The target is the bacilliredoxin CHU_0972 from Cytophaga hutchinsonii: MYPEQLVAPMKAELANAGFTELTTPEAVEAFMKKPGTSMIVINSVCGCAAGTARPGVRKSLEHSKLPAHLGTVFAGVDKEAVNKAREYTLPYPPSSPAIAVFKDGNLVHFVERHHIEGRSADMIATHLKMVYDEL

The starting design is a 92-residue minibinder: ESEIERLLDRLIRLAKKKGSREAREFVRVLREAKRKAARGEIDSEDLYDLLDEARRVFRGGNKEVRRILYKIATLADELEVEEALRAARRKV

The two are predicted to dock like this:
């Protein structure tokens, strides 16, 4: 089994919800130049990504106010894209899974792995909806 | 010597230079992690835990520390995928 076969359904979970797959550093740069509000999910094979981050993010999209642009990078698979995305989340240390929210290219909120572990998808969704209201 | 071991050595040197009580305790943690790496026993969770503790000990700001932590994170991400692949193969 190849890494791409393992992660394909995990990528599809977000792509089917409207996230753009950012597989290169150039794609990340182009995404970050888009005006307005954006979210990047740093996707992962981690159990907390499967049980909490991805379903929580998906449920948050039920909210009336959302980031205008939805993107995702996959930790351990699209390494150069992930490294590029992490440049935009300074001064936070690197984290995966993680959720980064931006306004006009500036980080306004960051949800780290340790905030995802031990939480429910509902808790993450509620938190993100509050973040979206402040965009 | 593995890349993980070399990165841990660099981080040990920086923690010793910082010299705070938290940094001295972190040196002991890093040395144990290096021993686990030398035995082939280190896993992705070990590395993510180290990243979390390094955040608290160094509190950001240092460019050399950030560069090391980003490299450790890349290795942790890769190791997590390898662990998941191994787990998937055991089902077969």
């Amino acid at each position: 089994m190849y890494p791409e076969q393992l992660v394909a359904p995990m990528k599809a979970e977000l792509a089917n919800a409207g996230f753009t797959e950012l597989t290169t550093p150039e794609a990340v740069e182009a995404f970050m130049k888009k005006p307005g509000t954006s979210m990047i999910v740093i996707n992962s094979v981690c159990g907390c990504a499967a049980g909490t981050a991805r379903p929580g993010v998906r449920k948050s999209l039920e909210h009336s106010k959302l980031p205008a642009h939805l993107g995702t990078v996959f930790a351990g698979v699209d390494k150069e894209a992930v490294n590029k995305a992490r440049e935009y989340t300074l001064p936070y240390p690197p984290s995966s899974p993680a959720i980064a929210v931006f306004k006009d290219g500036n980080l306004v909120h960051f949800v780290e792995r340790h905030h995802i572990e031990g939480r429910s998808a509902d808790m993450i969704a509620t938190h993100l909806k509050m973040v979206y209201d402040e965009l | 010597e593995s890349e993980i071991e070399r990165l841990l050595d660099r981080l040990i040197r920086l923690a010793k230079k910082k010299g705070s009580r938290e940094a001295r305790e972190f040196v002991r943690v890093l040395r144990e992690a290096k021993r686990k790496a030398a035995r082939g026993e280190i896993d992705s969770e070990d590395l993510y835990d180290l990243l979390d503790e390094a955040r608290r000990v160094f509190r950001g700001g240092n460019k050399e520390v950030r560069r090391i932590l980003y490299k450790i994170a890349t290795l942790a991400d890769e190791l997590e995928v390898e662990e998941a692949l191994r787990a998937a193969r055991r089902k077969v």

The site runs from the target's N-terminal residues, past Val45, Arg86 and Ser96, to Pro94 and Arg113. Helices 3 and 4 of the binder cover it, mixing nonpolar packing with hydrogen bonds and salt bridges. All structures and binding outcomes here are computed predictions, not measurements. Each mutant is built on the best binder so far, called the template.

## Mutant 1

With Tyr48Glu, Leu69Phe and Tyr70Gln, the binder is predicted to bind about as strongly as the template, which is kept. Position 48 trades a hydrogen bond to target Ser96 for a salt bridge with Arg113. Phe69 still rests on target Pro94, while Gln70 loses that proline and a hydrogen bond to the Arg86 backbone. Gains and losses may cancel.

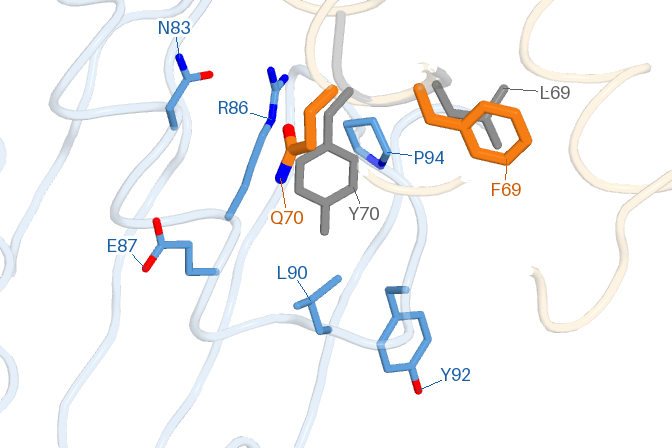
Tyr70Gln and Leu69Phe are shown with old side chains gray, new ones orange, and target residues, including Arg86 and Pro94, blue. Dashes in these pictures mark polar contacts in a single prediction; the text goes by what most predictions agree on, which may be fewer bonds.

## Mutant 2

For Thr74His, Val81Asn and Ala84Trp, predicted binding deteriorates sharply. His74 loses threonine's hydrogen bond to target Asn83. Asn81 leaves target Val45 and bonds to Ser44 and Ser96, while the binder's Trp84 spreads over target residues 45 to 47. The binder shifts, suggesting that these contacts come at the expense of the original fit.

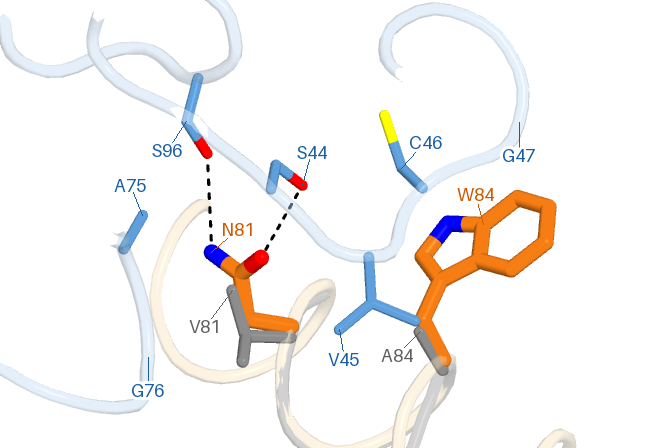
Val81Asn and Ala84Trp appear near target Ser44, Val45 and Ser96, with the old binder overlaid on the new pose.

## Mutant 3

With Tyr48Asp, Arg66Leu, Asp77Ile and Glu80Trp, the binder's modelled hold loosens greatly. It can no longer be placed reliably, so only the old contacts are informative. The binder's Asp77 and Glu80 pair with target Arg86 and Arg113 respectively, and removing both charges is a plausible cause.

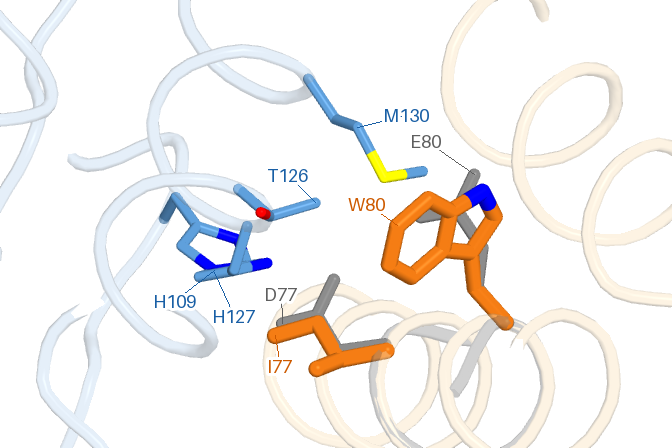
Glu80Trp and Asp77Ile appear near target His109 and His127, with the old binder overlaid on the new pose.

## Mutant 4

With Glu78Arg and Glu80Trp, expected affinity sinks far below the template's, and the binding position is uncertain. The two glutamates supply salt bridges to target Lys79 and Arg113. In the template's arrangement, Arg78 would face another positive charge, and tryptophan offers no carboxylate.

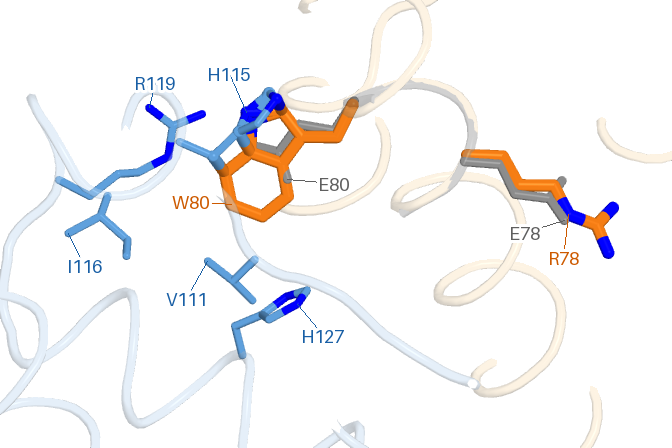
Glu80Trp and Glu78Arg appear near target His115 and Arg119, with the old binder overlaid on the new pose.

## Mutant 5

Asp52Leu, Arg55Leu and Asp77His appear to impair predicted binding severely, leaving no dependable arrangement. In the template, Arg55 lies against target Pro93 and His114, while Asp52 only grazes that histidine. Losing the binder's Asp77 is again a suspect, though it is not tested alone.

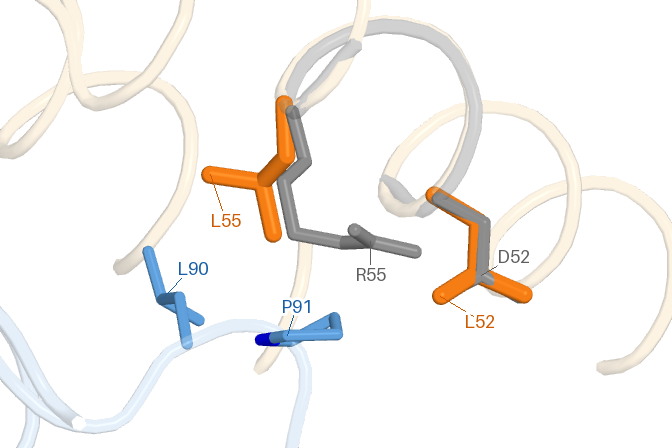
Arg55Leu and Asp52Leu appear near target Leu90 and Pro91, with the old binder overlaid on the new pose.

## Mutant 6

Carrying Leu85Trp and Arg89Phe, the binder underperforms the template in predicted binding. Leu85 sits against target Met1, Pro3 and Leu6, whereas tryptophan meets only Tyr2 and Leu6. Phe89 finds no lasting partner. The rigid indole may fit this patch less well than an aliphatic chain.

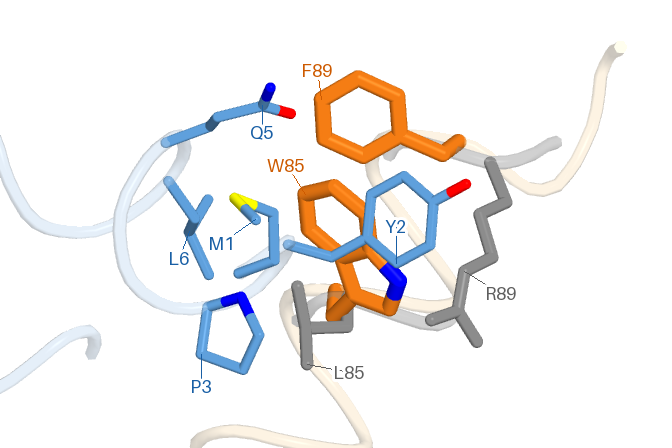
Leu85Trp and Arg89Phe are shown with target Met1, Tyr2, Pro3 and Leu6.

## Mutant 7

The Asp77Asn and Ala88Met mutant is predicted to bind less strongly than the template. Asn77 keeps aspartate's shape and hydrogen-bonds to target Arg86 and Ser96, but cannot form the salt bridge. This suggests that the charge itself matters, although position 88 also loosens its contact with target Met1.

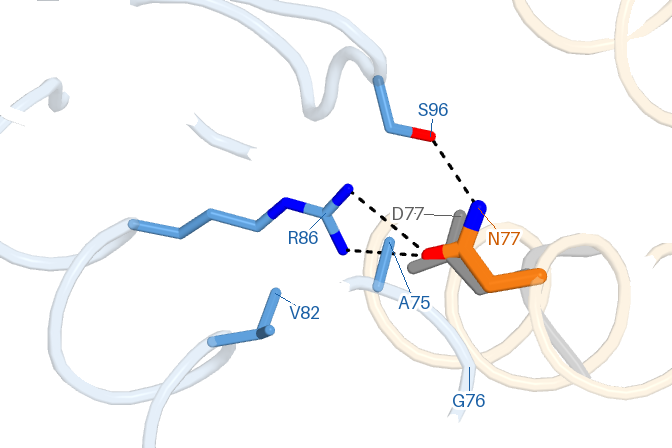
Asp77Asn is shown with target Ala75, Arg86 and Ser96.

## Mutant 8

For Leu69Gln, Tyr70Met and Leu85Ala, computed binding is essentially unchanged, so the starting design remains the template. Gln69 still touches target Pro94. Met70 gives up tyrosine's hydrogen bond but adds packing against target Asn83, while Ala85 hardly reaches the target's N-terminus. A gain at one position could be masking a loss at the other.

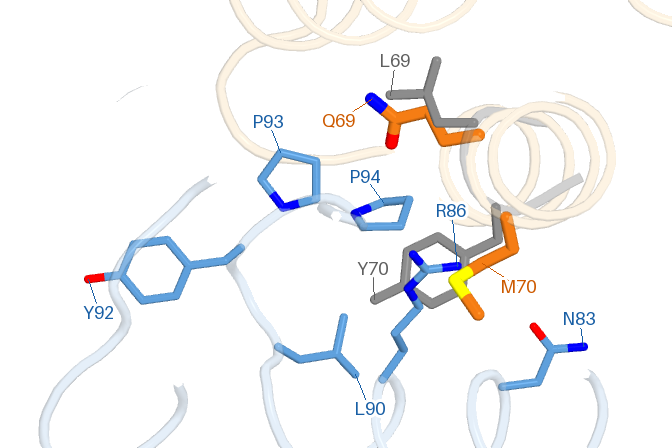
Tyr70Met and Leu69Gln are shown with target Asn83, Arg86 and Pro94.

## Mutant 9

With Tyr70Met and Leu85Met, the predicted hold tightens, and this mutant becomes the template. Met70 again lies against target Asn83, Arg86 and Pro94. Met85 keeps leucine's three partners and adds target Tyr2. Comparison with the previous mutant suggests that a long, flexible side chain at 85 helps, though position 69 also differs.

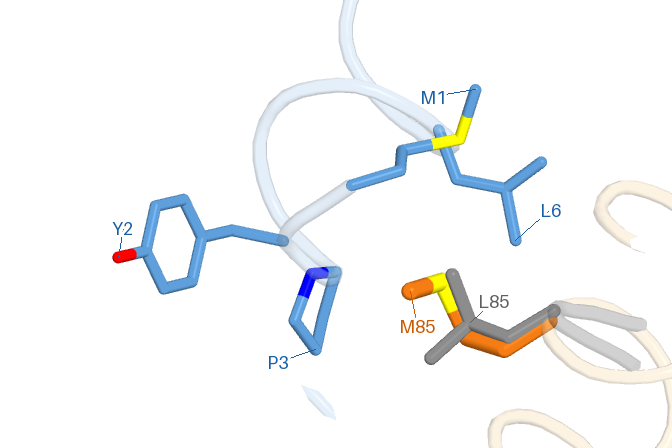
Leu85Met is shown with target Met1, Tyr2, Pro3 and Leu6.

## Mutant 10

With Asp43Val, Ala73Gly and Ala87Gly, expected affinity rises above the template's, and all three are carried forward. Positions 43 and 87 make no stable target contact before or after. Gly73 loses most of alanine's contact with target Pro94, which now meets binder Leu51 instead of Leu69. Removing a methyl group may let the helices settle differently, but the contacts do not clearly explain the gain.

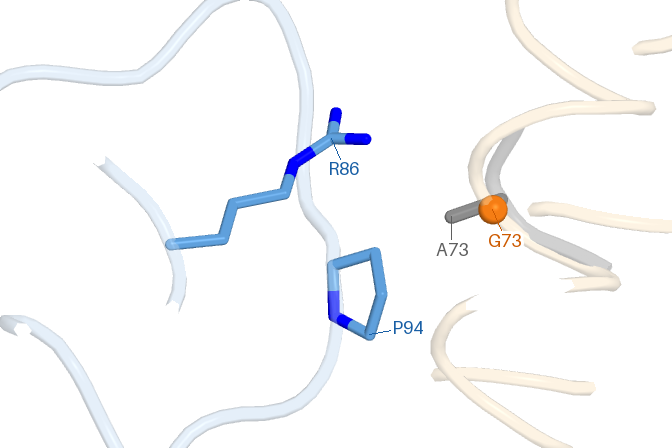
Ala73Gly is shown with target Arg86 and Pro94.

## Mutant 11

Glu32Arg, Asn62Asp, Arg66Gln and Ala88Glu appear to have little effect on predicted binding and are not adopted. Gln66 leans on target Leu90 as arginine does. The other three positions have little or no target contact, which probably explains their tolerance of altered charge.

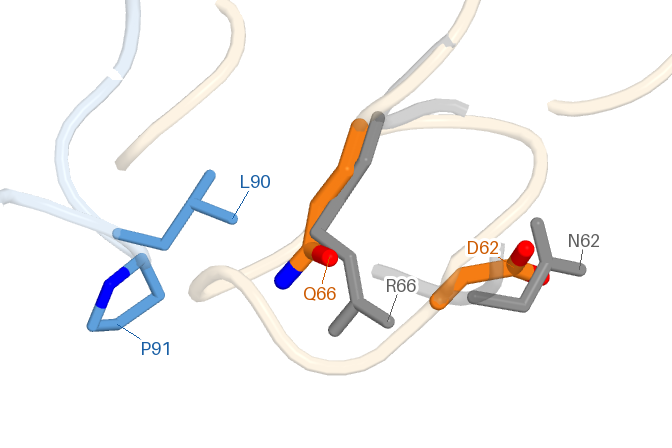
Arg66Gln and Asn62Asp are shown with target Leu90 and Pro91.

## Mutant 12

Carrying Asp77Ser and Glu80Trp, the binder falls far short of the template in predicted binding and has no reliable placement. The two acids take with them salt bridges to target Arg86 and Arg113 and hydrogen bonds to Ser96 and Ser44. With nothing else mutated, the pair looks like an anchor.

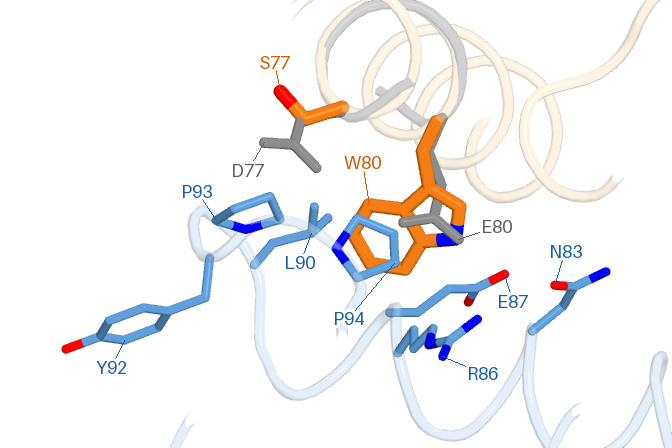
Glu80Trp and Asp77Ser appear near target Arg86 and Pro94, with the old binder overlaid on the new pose.

## Mutant 13

The Glu45Gln, Ala54Ser, Arg66Gln and Ile68Val mutant is predicted to bind slightly more strongly and becomes the template. Binder Glu45 pairs with target Arg113 but lies near the negative Glu117. Neutral glutamine hydrogen-bonds to both, plausibly easing repulsion. Ser54 only brushes target Pro93, Gln66 keeps target Leu90, and Val68 makes no lasting contact. No single mutation can take the credit.

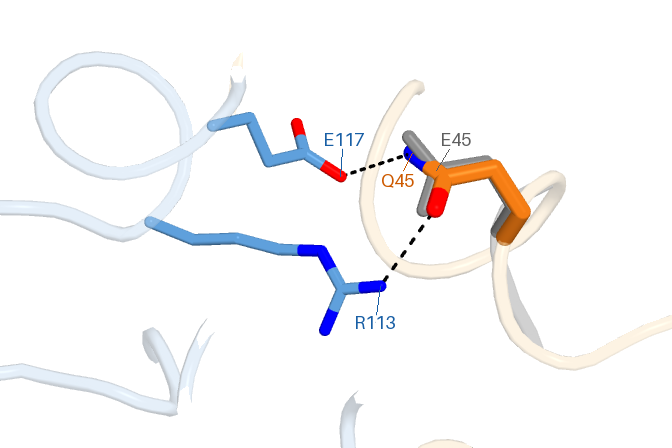
Glu45Gln is shown with target Arg113 and Glu117.

## Mutant 14

For Asp52Arg, Thr74Ala and Ala84Val, modelled binding stays about level, and the template stands. Arg52 removes a negative charge near target Glu112, and Val84 adds contact with target Leu6. Perhaps offsetting this, Ala74 loses the hydrogen bond to target Asn83, and binder Met85 slips off target Met1 and Leu6.

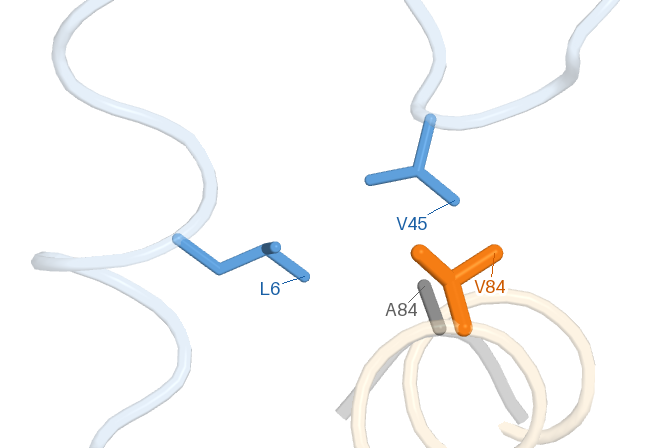
Ala84Val is shown with target Leu6 and Val45.

## Mutant 15

With Tyr48Gln, Gly73Glu and Asp77Val, the predicted hold loosens greatly. Gln48 loses its position's hydrogen bond to target Ser96. Val77 gives up target Arg86 and Ser96, and binder Glu73 takes over both. A carboxylate supplied one helical turn away apparently cannot substitute here, and its bulk may be a burden.

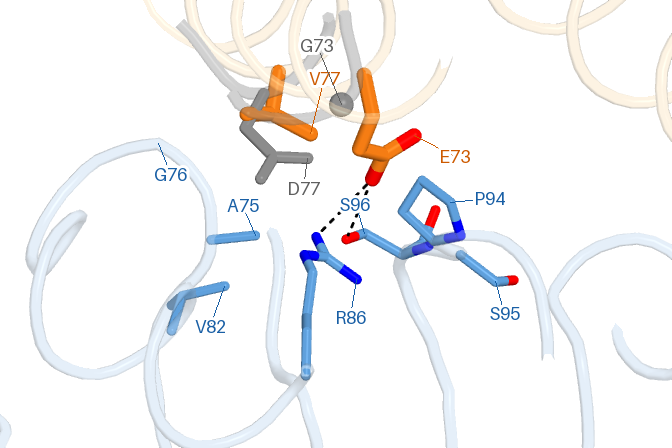
Asp77Val and Gly73Glu are shown with target Ala75, Arg86 and Ser96.

## Mutant 16

With Arg55Phe and Asp77Phe, computed affinity drops far below the template's, and no trustworthy arrangement emerges. In the template, Arg55 lies along target Tyr92 and Pro93 and pairs with Glu112. Phenylalanines can replace neither that salt bridge nor the one from binder Asp77, which likely contributes to the loss.

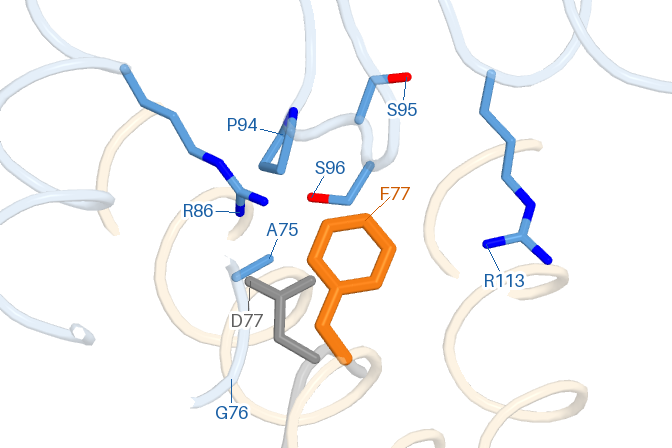
Asp77Phe is shown with target Arg86, Ser96 and Arg113.

## Mutant 17

Gln45Asn, Gly73Trp and Met85Tyr appear to weaken predicted binding drastically. The shorter Asn45 keeps target Arg113 but loses Glu117. Tyr85 bonds to the backbone of target Met1 but leaves Leu6. Trp73 reaches target Arg86, Pro94 through Ser96, and Arg113, while binder Tyr48 loses its hydrogen bond and Leu51 its packing. The large ring may gain its contacts by displacing better ones.

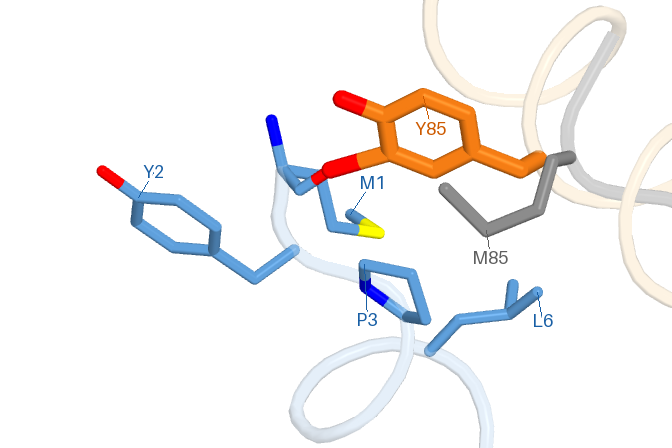
Met85Tyr is shown with target Met1, Tyr2, Pro3 and Leu6.

## The final design

The best design is mutant 13, predicted to bind far better than the start. It accumulates Asp43Val, Glu45Gln, Ala54Ser, Arg66Gln, Ile68Val, Tyr70Met, Ala73Gly, Leu85Met and Ala87Gly.

Its sequence is: ESEIERLLDRLIRLAKKKGSREAREFVRVLREAKRKAARGEIVSQDLYDLLDESRRVFRGGNKEVQRVLMKIGTLADELEVEEAMRGARRKV

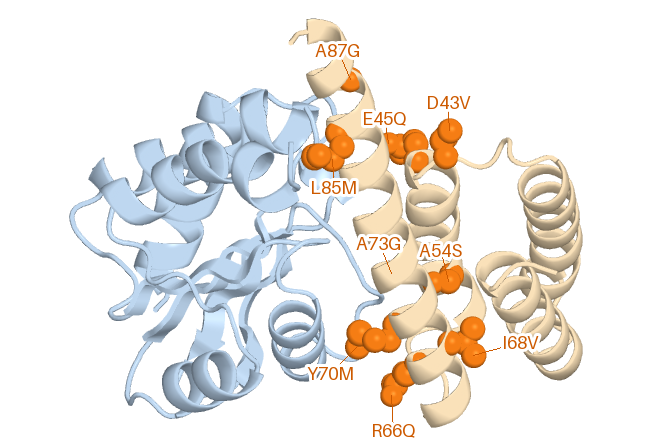
The final complex shows the target in pale blue, the binder in pale orange, and side chains that differ from the start as orange spheres.

The predictions favor two acids on helix 4: Asp77 facing target Arg86 and Ser96, and Glu80 facing target Arg113 and Ser44. Every mutant replacing either fares worse, although each carries other mutations and only tryptophan is tried at 80.

Around them, the predictions favor modest nonpolar side chains: Val81 and Ala84 against target Val45, and flexible methionines at 70 and 85 against target Arg86 and the N-terminal patch respectively. Position 73, beside target Pro94, seems best kept very small. On helix 3, the favored design places neutral Gln45 between target Arg113 and Glu117, Tyr48 by target Ser96, and positive Arg55 opposite target Glu112.

The changes to avoid, on these predictions, are removing or relocating the central acids, crowding position 73, and putting large aromatic rings at 85, even when the replacement makes new contacts.